Substitutions in a helical minibinder against an ArsR-type helix-turn-helix protein

A phenylalanine stands out on the target's helical surface, an aromatic ring amid arginines, histidines and other polar side chains. The target was an HTH arsR-type domain-containing protein from Actinomycetes, and the binder was a 79-residue minibinder. Nothing here was measured; all structures and outcomes are computed predictions.

Target sequence: MATKPSKTDRALASVTRMAVLDALRRANEPMTVQQIAEELGLHPNTIRFHLGRLAQADLVREDQADPTGPGRPRMVYTAAPATKGAEQETAYRLLAEILASYLAETSPSPAAVATAAGQEWGRYLVERPAPFAKMTREEAIDRVLAMLAQLGFEPELDGGRLLLRACPFRAVADRRPDVTCSVHLGLMRGALAEMGAPVEIVNLQPFSAPHPCVANLSESDASHAEAGPART

Starting binder sequence: SIDEFEEFLEENGYDEDEVASKMLDQFSKYKGYDDPDELDRYDMDEFFSILESIFETFSFEESYELVQNEELFDAFFNR

In the starting model, binder Ala20, Met23, Phe47 and Phe48 surrounded that ring, target Phe49. Binder Asp3, Glu6 and Asp37 formed salt bridges with target arginines, while binder Asp17 hydrogen-bonded to target Thr16, Thr46 and His50. Each variant was made from, and compared with, the best design so far, called the parent. All substitutions were in the binder.

R41K was computed to be neutral for binding. Binder Arg41, in helix 3, only grazed target Glu62, and lysine did the same. Exchanging one long cation for another changed little at so marginal a contact, and the starting design remained the parent.

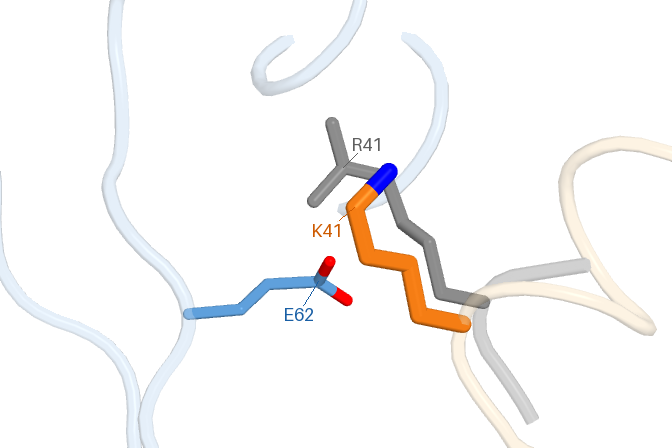
R41K beside target Glu62, with the old side chain in gray, the new one in orange and target residues in blue. In every panel, a dashed line is a polar contact in that particular model; the text goes by what most predictions agree on, which may be fewer bonds.

For S28F/L39Y, the predicted binding outlook was positive. Neither Ser28 in binder helix 2 nor Leu39 in helix 3 had made lasting contact, whereas both new rings lay against target Arg48. Aromatic faces suit arginine's flat, charged tip and aliphatic stem, which may explain the gain, although neither substitution was tested alone. Binder Asp40 replaced Asp37 as the salt-bridge partner of Arg48 and reached target Met75, while binder Pro36 left target Asn45. This variant became the parent.

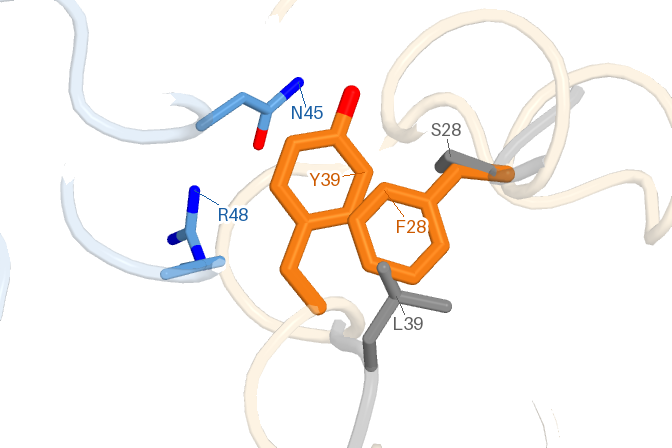
S28F/L39Y near target Asn45 and Arg48, with the old binder laid onto the new pose.

D17N/L51Y yielded a binder predicted to grip the target less firmly than the parent. In binder helix 2, Asn17 retained the aspartate's hydrogen bonds to target Thr16, Thr46 and His50, but without its charge. In helix 4, Tyr51 pressed against target Phe49, which leucine had only brushed, while binder Met23 lost that ring and Asp40 lost target Met75. Weaker neutral hydrogen bonds or crowding around Phe49 could have been responsible. Neither substitution was kept.

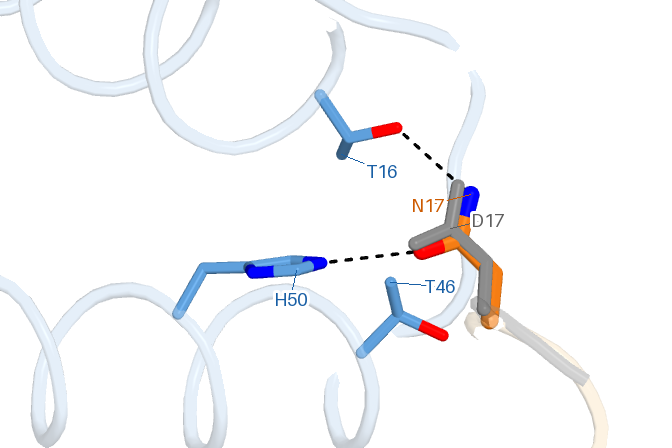
D17N with target Thr16, Thr46 and His50.

With E6Y, modelled engagement with the target faded sharply. Glu6, in binder helix 1, had formed salt bridges with target Arg17 and Arg53; tyrosine gave these up and rested on target Phe49. Binder Ile2 also left Arg53, and Asp17 lost part of its hold on the target threonines. The ring contact and new hydrogen bonds to target Asn45 apparently could not replace the charge pairing, and the variant was discarded.

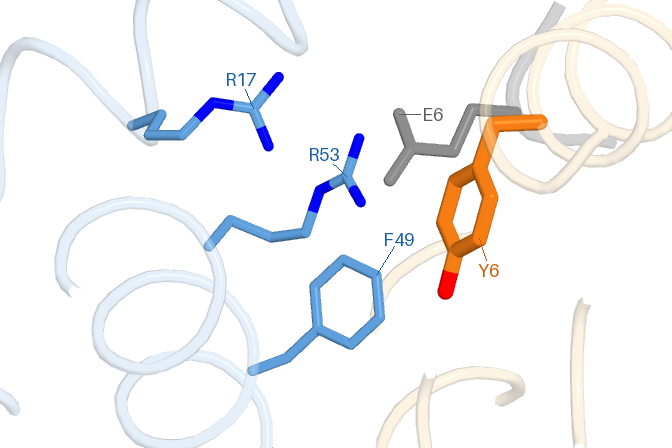
E6Y among target Arg17, Phe49 and Arg53.

E6R/Y39H rendered the binder far less sticky toward the target in the prediction. Binder Arg6 replaced the glutamate's salt bridges with a positive charge close to target Arg17, while His39 stayed against target Arg48, as tyrosine had. Binder Met23 and Asp40 lost their contacts with target Phe49 and Met75, respectively. Charge reversal was the likelier cause, given E6Y, but a contribution from histidine could not be excluded. The parent was retained.

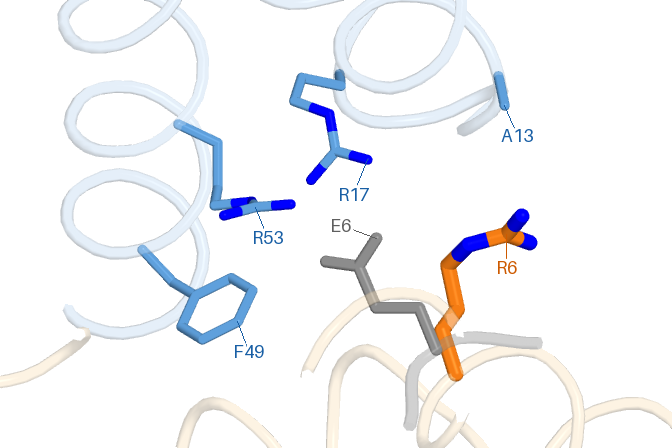
E6R with target Ala13, Arg17, Phe49 and Arg53.

Predicted binding after S21R was better than that of the parent. Ser21, in binder helix 2, had hydrogen-bonded to target His43, whereas arginine lay against that residue, perhaps covering more of its ring. Binder Ile2 reached target Phe49, Glu7 met target Arg10, and Asp25 hydrogen-bonded to target Asn45, although Asp40 left target Met75. The benefit may therefore have been partly indirect. S21R was carried forward.

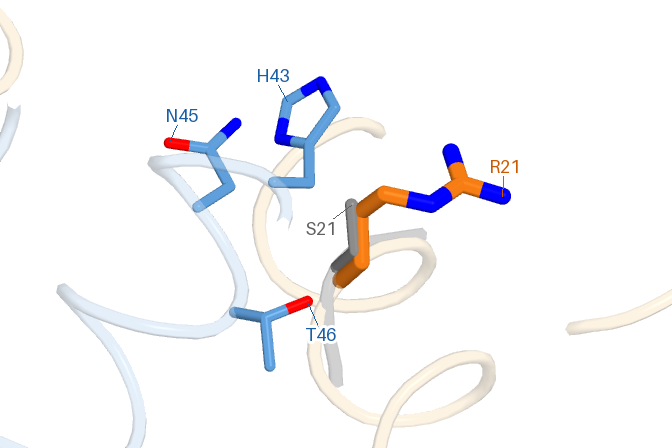
S21R near target His43, Asn45 and Thr46.

Computed against this new parent, A20F/M44H was flat for binding. In binder helix 2, Phe20 touched target Phe49, as alanine already had. In helix 4, Met44 had skimmed target Arg48, Phe49 and Gly52, whereas His44 settled on Gly52 and hydrogen-bonded to target Glu62. Binder Phe28 and Asp40 regained contacts with target Arg48 and Met75, respectively, but Ile2 and Glu7 in helix 1 lost theirs. Gains and losses may have cancelled, and the pair was not adopted.

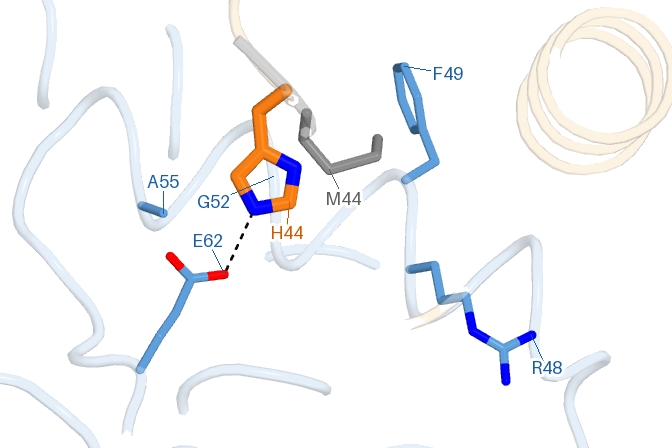
M44H with target Arg48, Phe49, Gly52, Ala55 and Glu62.

The modelled outlook for L24M/M44H was favorable. In binder helix 2, Leu24 had touched target Asn45 and Arg48; the more flexible methionine kept Asn45 and reached Phe49 instead. Binder His44 again covered target Gly52, where the absence of a side chain leaves room for a ring, and bonded to target Glu62. Binder Phe28 returned to Arg48, and Asp40 gained target Met75 and a backbone hydrogen bond with target Tyr77. Because M44H had also appeared in a neutral variant, its partner seemed to matter, but neither substitution was isolated. Both entered the parent.

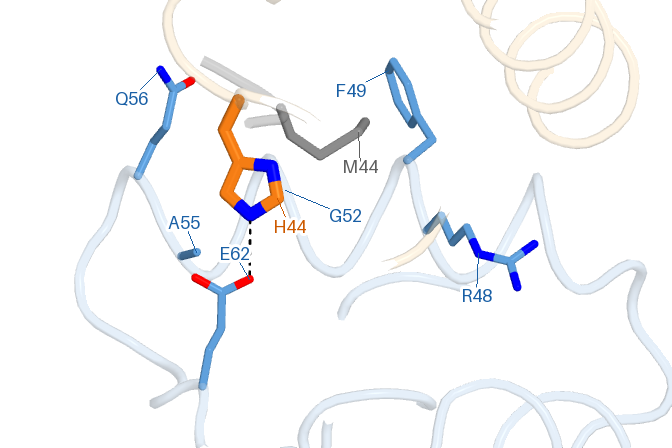
M44H with target Arg48, Phe49, Gly52, Ala55, Gln56 and Glu62.

D17L/D40N gave a binder expected to hold the target far less firmly. No reliable bound arrangement emerged, so its contacts could not be read. Leucine cannot make the side-chain hydrogen bonds of binder Asp17 to target Thr16 and His50, and asparagine cannot reproduce the salt bridge of binder Asp40 with target Arg48. Either loss could have been decisive, and the variant was dropped.

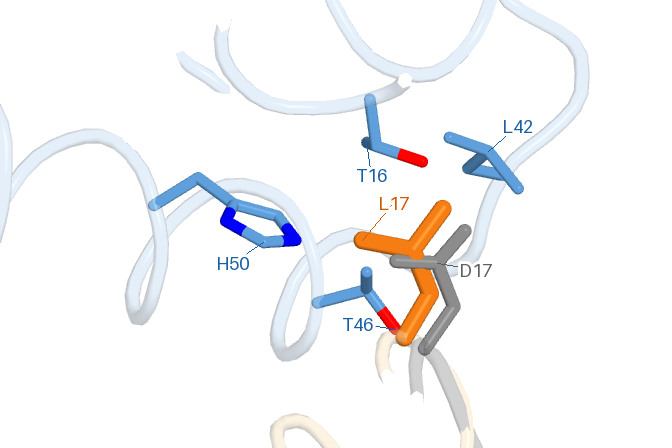
D17L near target Thr16, Leu42, Thr46 and His50, with the variant laid onto the earlier design's pose.

The E7Q/F48E variant's predicted engagement remained steady. Binder position 7 made no persistent contact with either side chain. In binder helix 4, Phe48 had spanned target Phe49, Gly52, Arg53 and Gln56; glutamate kept Gln56 and formed a salt bridge with Arg53, which binder Glu6 relinquished. Binder Ile2 and Tyr42 also lost contacts. Charge pairing may have offset the lost aromatic surface, and the parent stood.

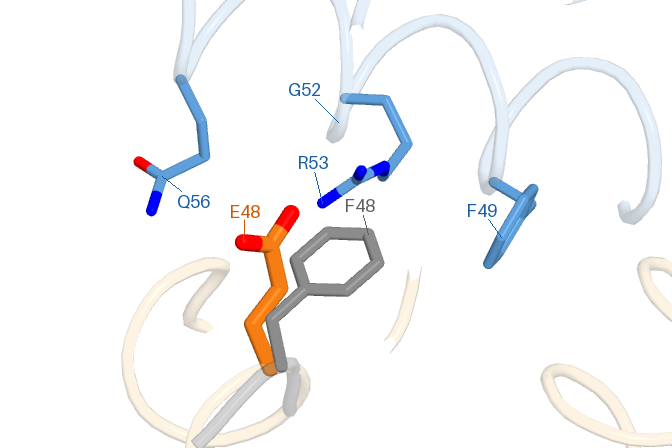
F48E with target Phe49, Gly52, Arg53 and Gln56.

M24W/Y42L made the binder much less adherent in the model, with no dependable placement on the target. Binder Met24 had fitted against target Asn45 and Phe49, where tryptophan may have been too bulky. Tyr42, in a binder loop, had lain along target Arg48 and hydrogen-bonded to its backbone, a bond that leucine's side chain cannot supply. The effects could not be separated, and both substitutions were discarded.

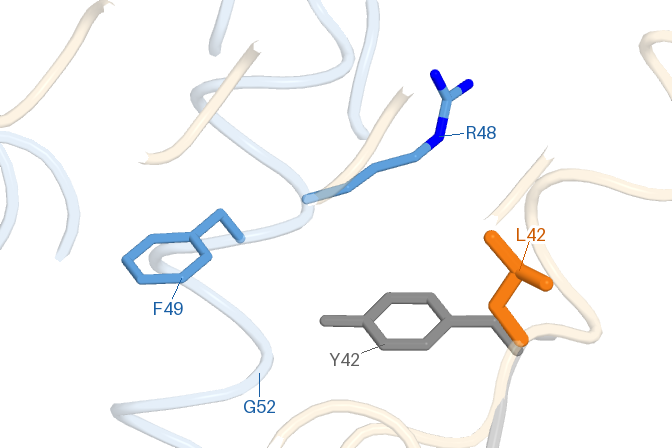
Y42L near target Arg48, Phe49 and Gly52, with the variant laid onto the earlier design's pose.

Predicted binding after E7I/E10R was on par with the parent's. Neither glutamate, both in binder helix 1, had held a stable contact. Binder Ile7 also made none, and binder Arg10 only brushed target Ala13 and Ser14. These peripheral positions appeared tolerant even of a large change in charge, and the parent was unchanged.

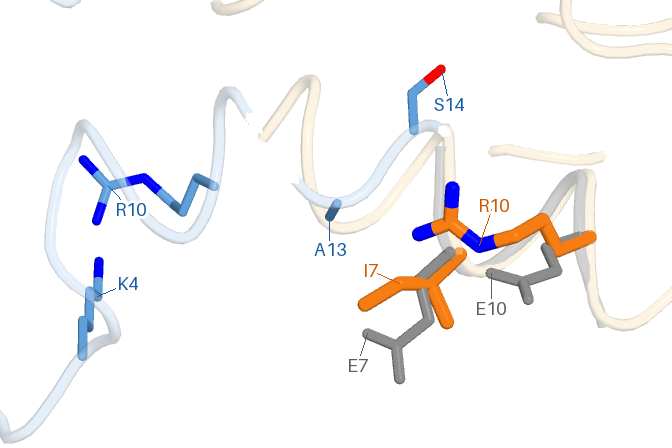
E7I/E10R with target Lys4, Arg10, Ala13 and Ser14.

F28Y was computed to be negative for binding. Binder Phe28 had touched target Asn45 and Arg48, but tyrosine kept only Arg48. Binder Asp40 and Arg41 lost backbone hydrogen bonds with target Tyr77 and Pro73, respectively, and His44 sat less closely against target Glu62. The added hydroxyl may have nudged the binder out of its fit, and phenylalanine was retained.

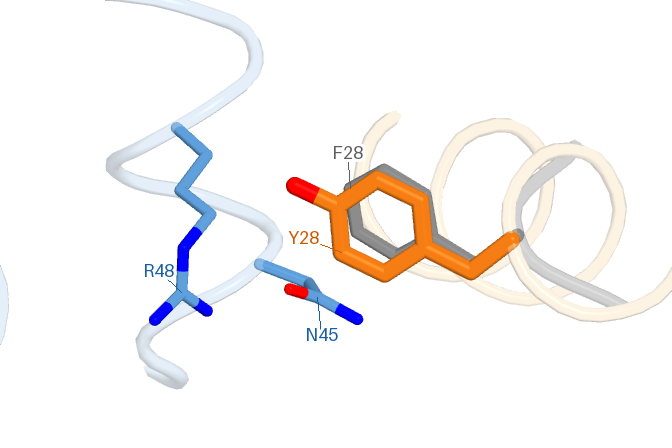
F28Y beside target Asn45 and Arg48.

For Y39F, the computed outlook was neutral. The ring at binder position 39 stayed against target Arg48, but the binder shifted. Its Asp40 lost target Arg48, Met75 and Tyr77, while Met24 and His44 engaged Arg48 and Asp37 reached target Arg74. The hydroxyl thus seemed to influence placement more than predicted strength. Tyrosine was kept.

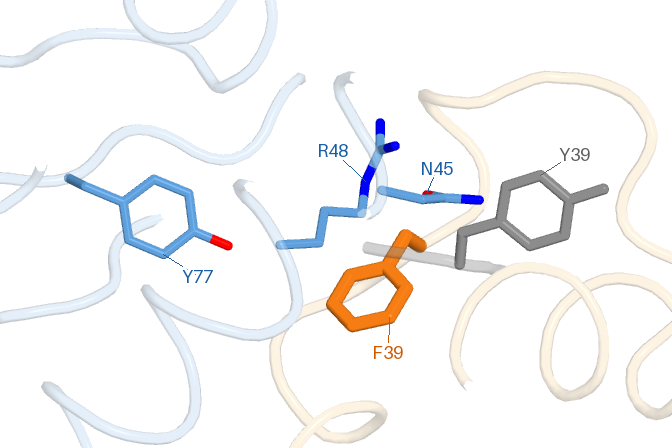
Y39F with target Asn45, Arg48 and Tyr77.

E6D produced a binder expected to grip just as firmly as the parent. Although shorter, binder Asp6 preserved the salt bridges with target Arg17 and Arg53. Together with the tyrosine and arginine variants, this suggested that negative charge mattered more here than length. Glutamate remained in place.

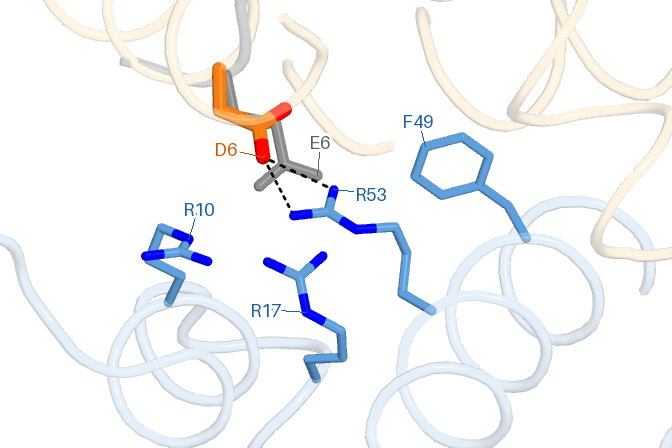
E6D among target Arg10, Arg17, Phe49 and Arg53.

The best design overall carried S21R/L24M/S28F/L39Y/M44H. Its interface was confidently modelled, and its predicted binding was far better than that of the starting design.

Final binder sequence: SIDEFEEFLEENGYDEDEVARKMMDQFFKYKGYDDPDEYDRYDHDEFFSILESIFETFSFEESYELVQNEELFDAFFNR

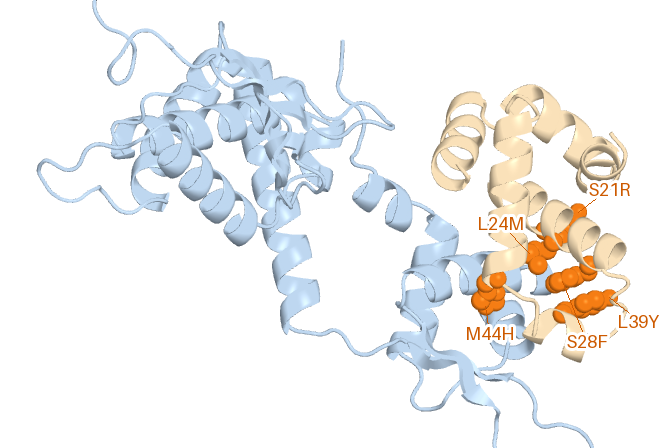
The whole final complex, with the target in pale blue, the binder in pale orange and side chains that differ from the start as orange spheres.

Overall, the predictions favored a nonpolar collar around target Phe49, supplied by binder Ile2, Ala20, Met23, Met24, Phe47 and Phe48, although a variant with glutamate at 48 was tolerated. Around target Arg48 they favored aromatic rings, with phenylalanine at binder position 28, tyrosine or phenylalanine at 39 and tyrosine at 42, alongside Asp40. They also favored an acid at binder position 6 for target Arg17 and Arg53, and arginine at 21 against target His43. Binder Asp17 at target Thr16, Thr46 and His50, and binder His44 at target Gly52 and Glu62, belonged to the preferred arrangement, though only paired substitutions tested them.

The predictions argued against losing the negative charge at binder position 6 or adding a hydroxyl at 28. Less certainly, they disfavored replacing Asp17, Asp40 or Tyr42, and placing large rings at 24 or 51, where extra bulk beside target Phe49 accompanied poorer predicted binding.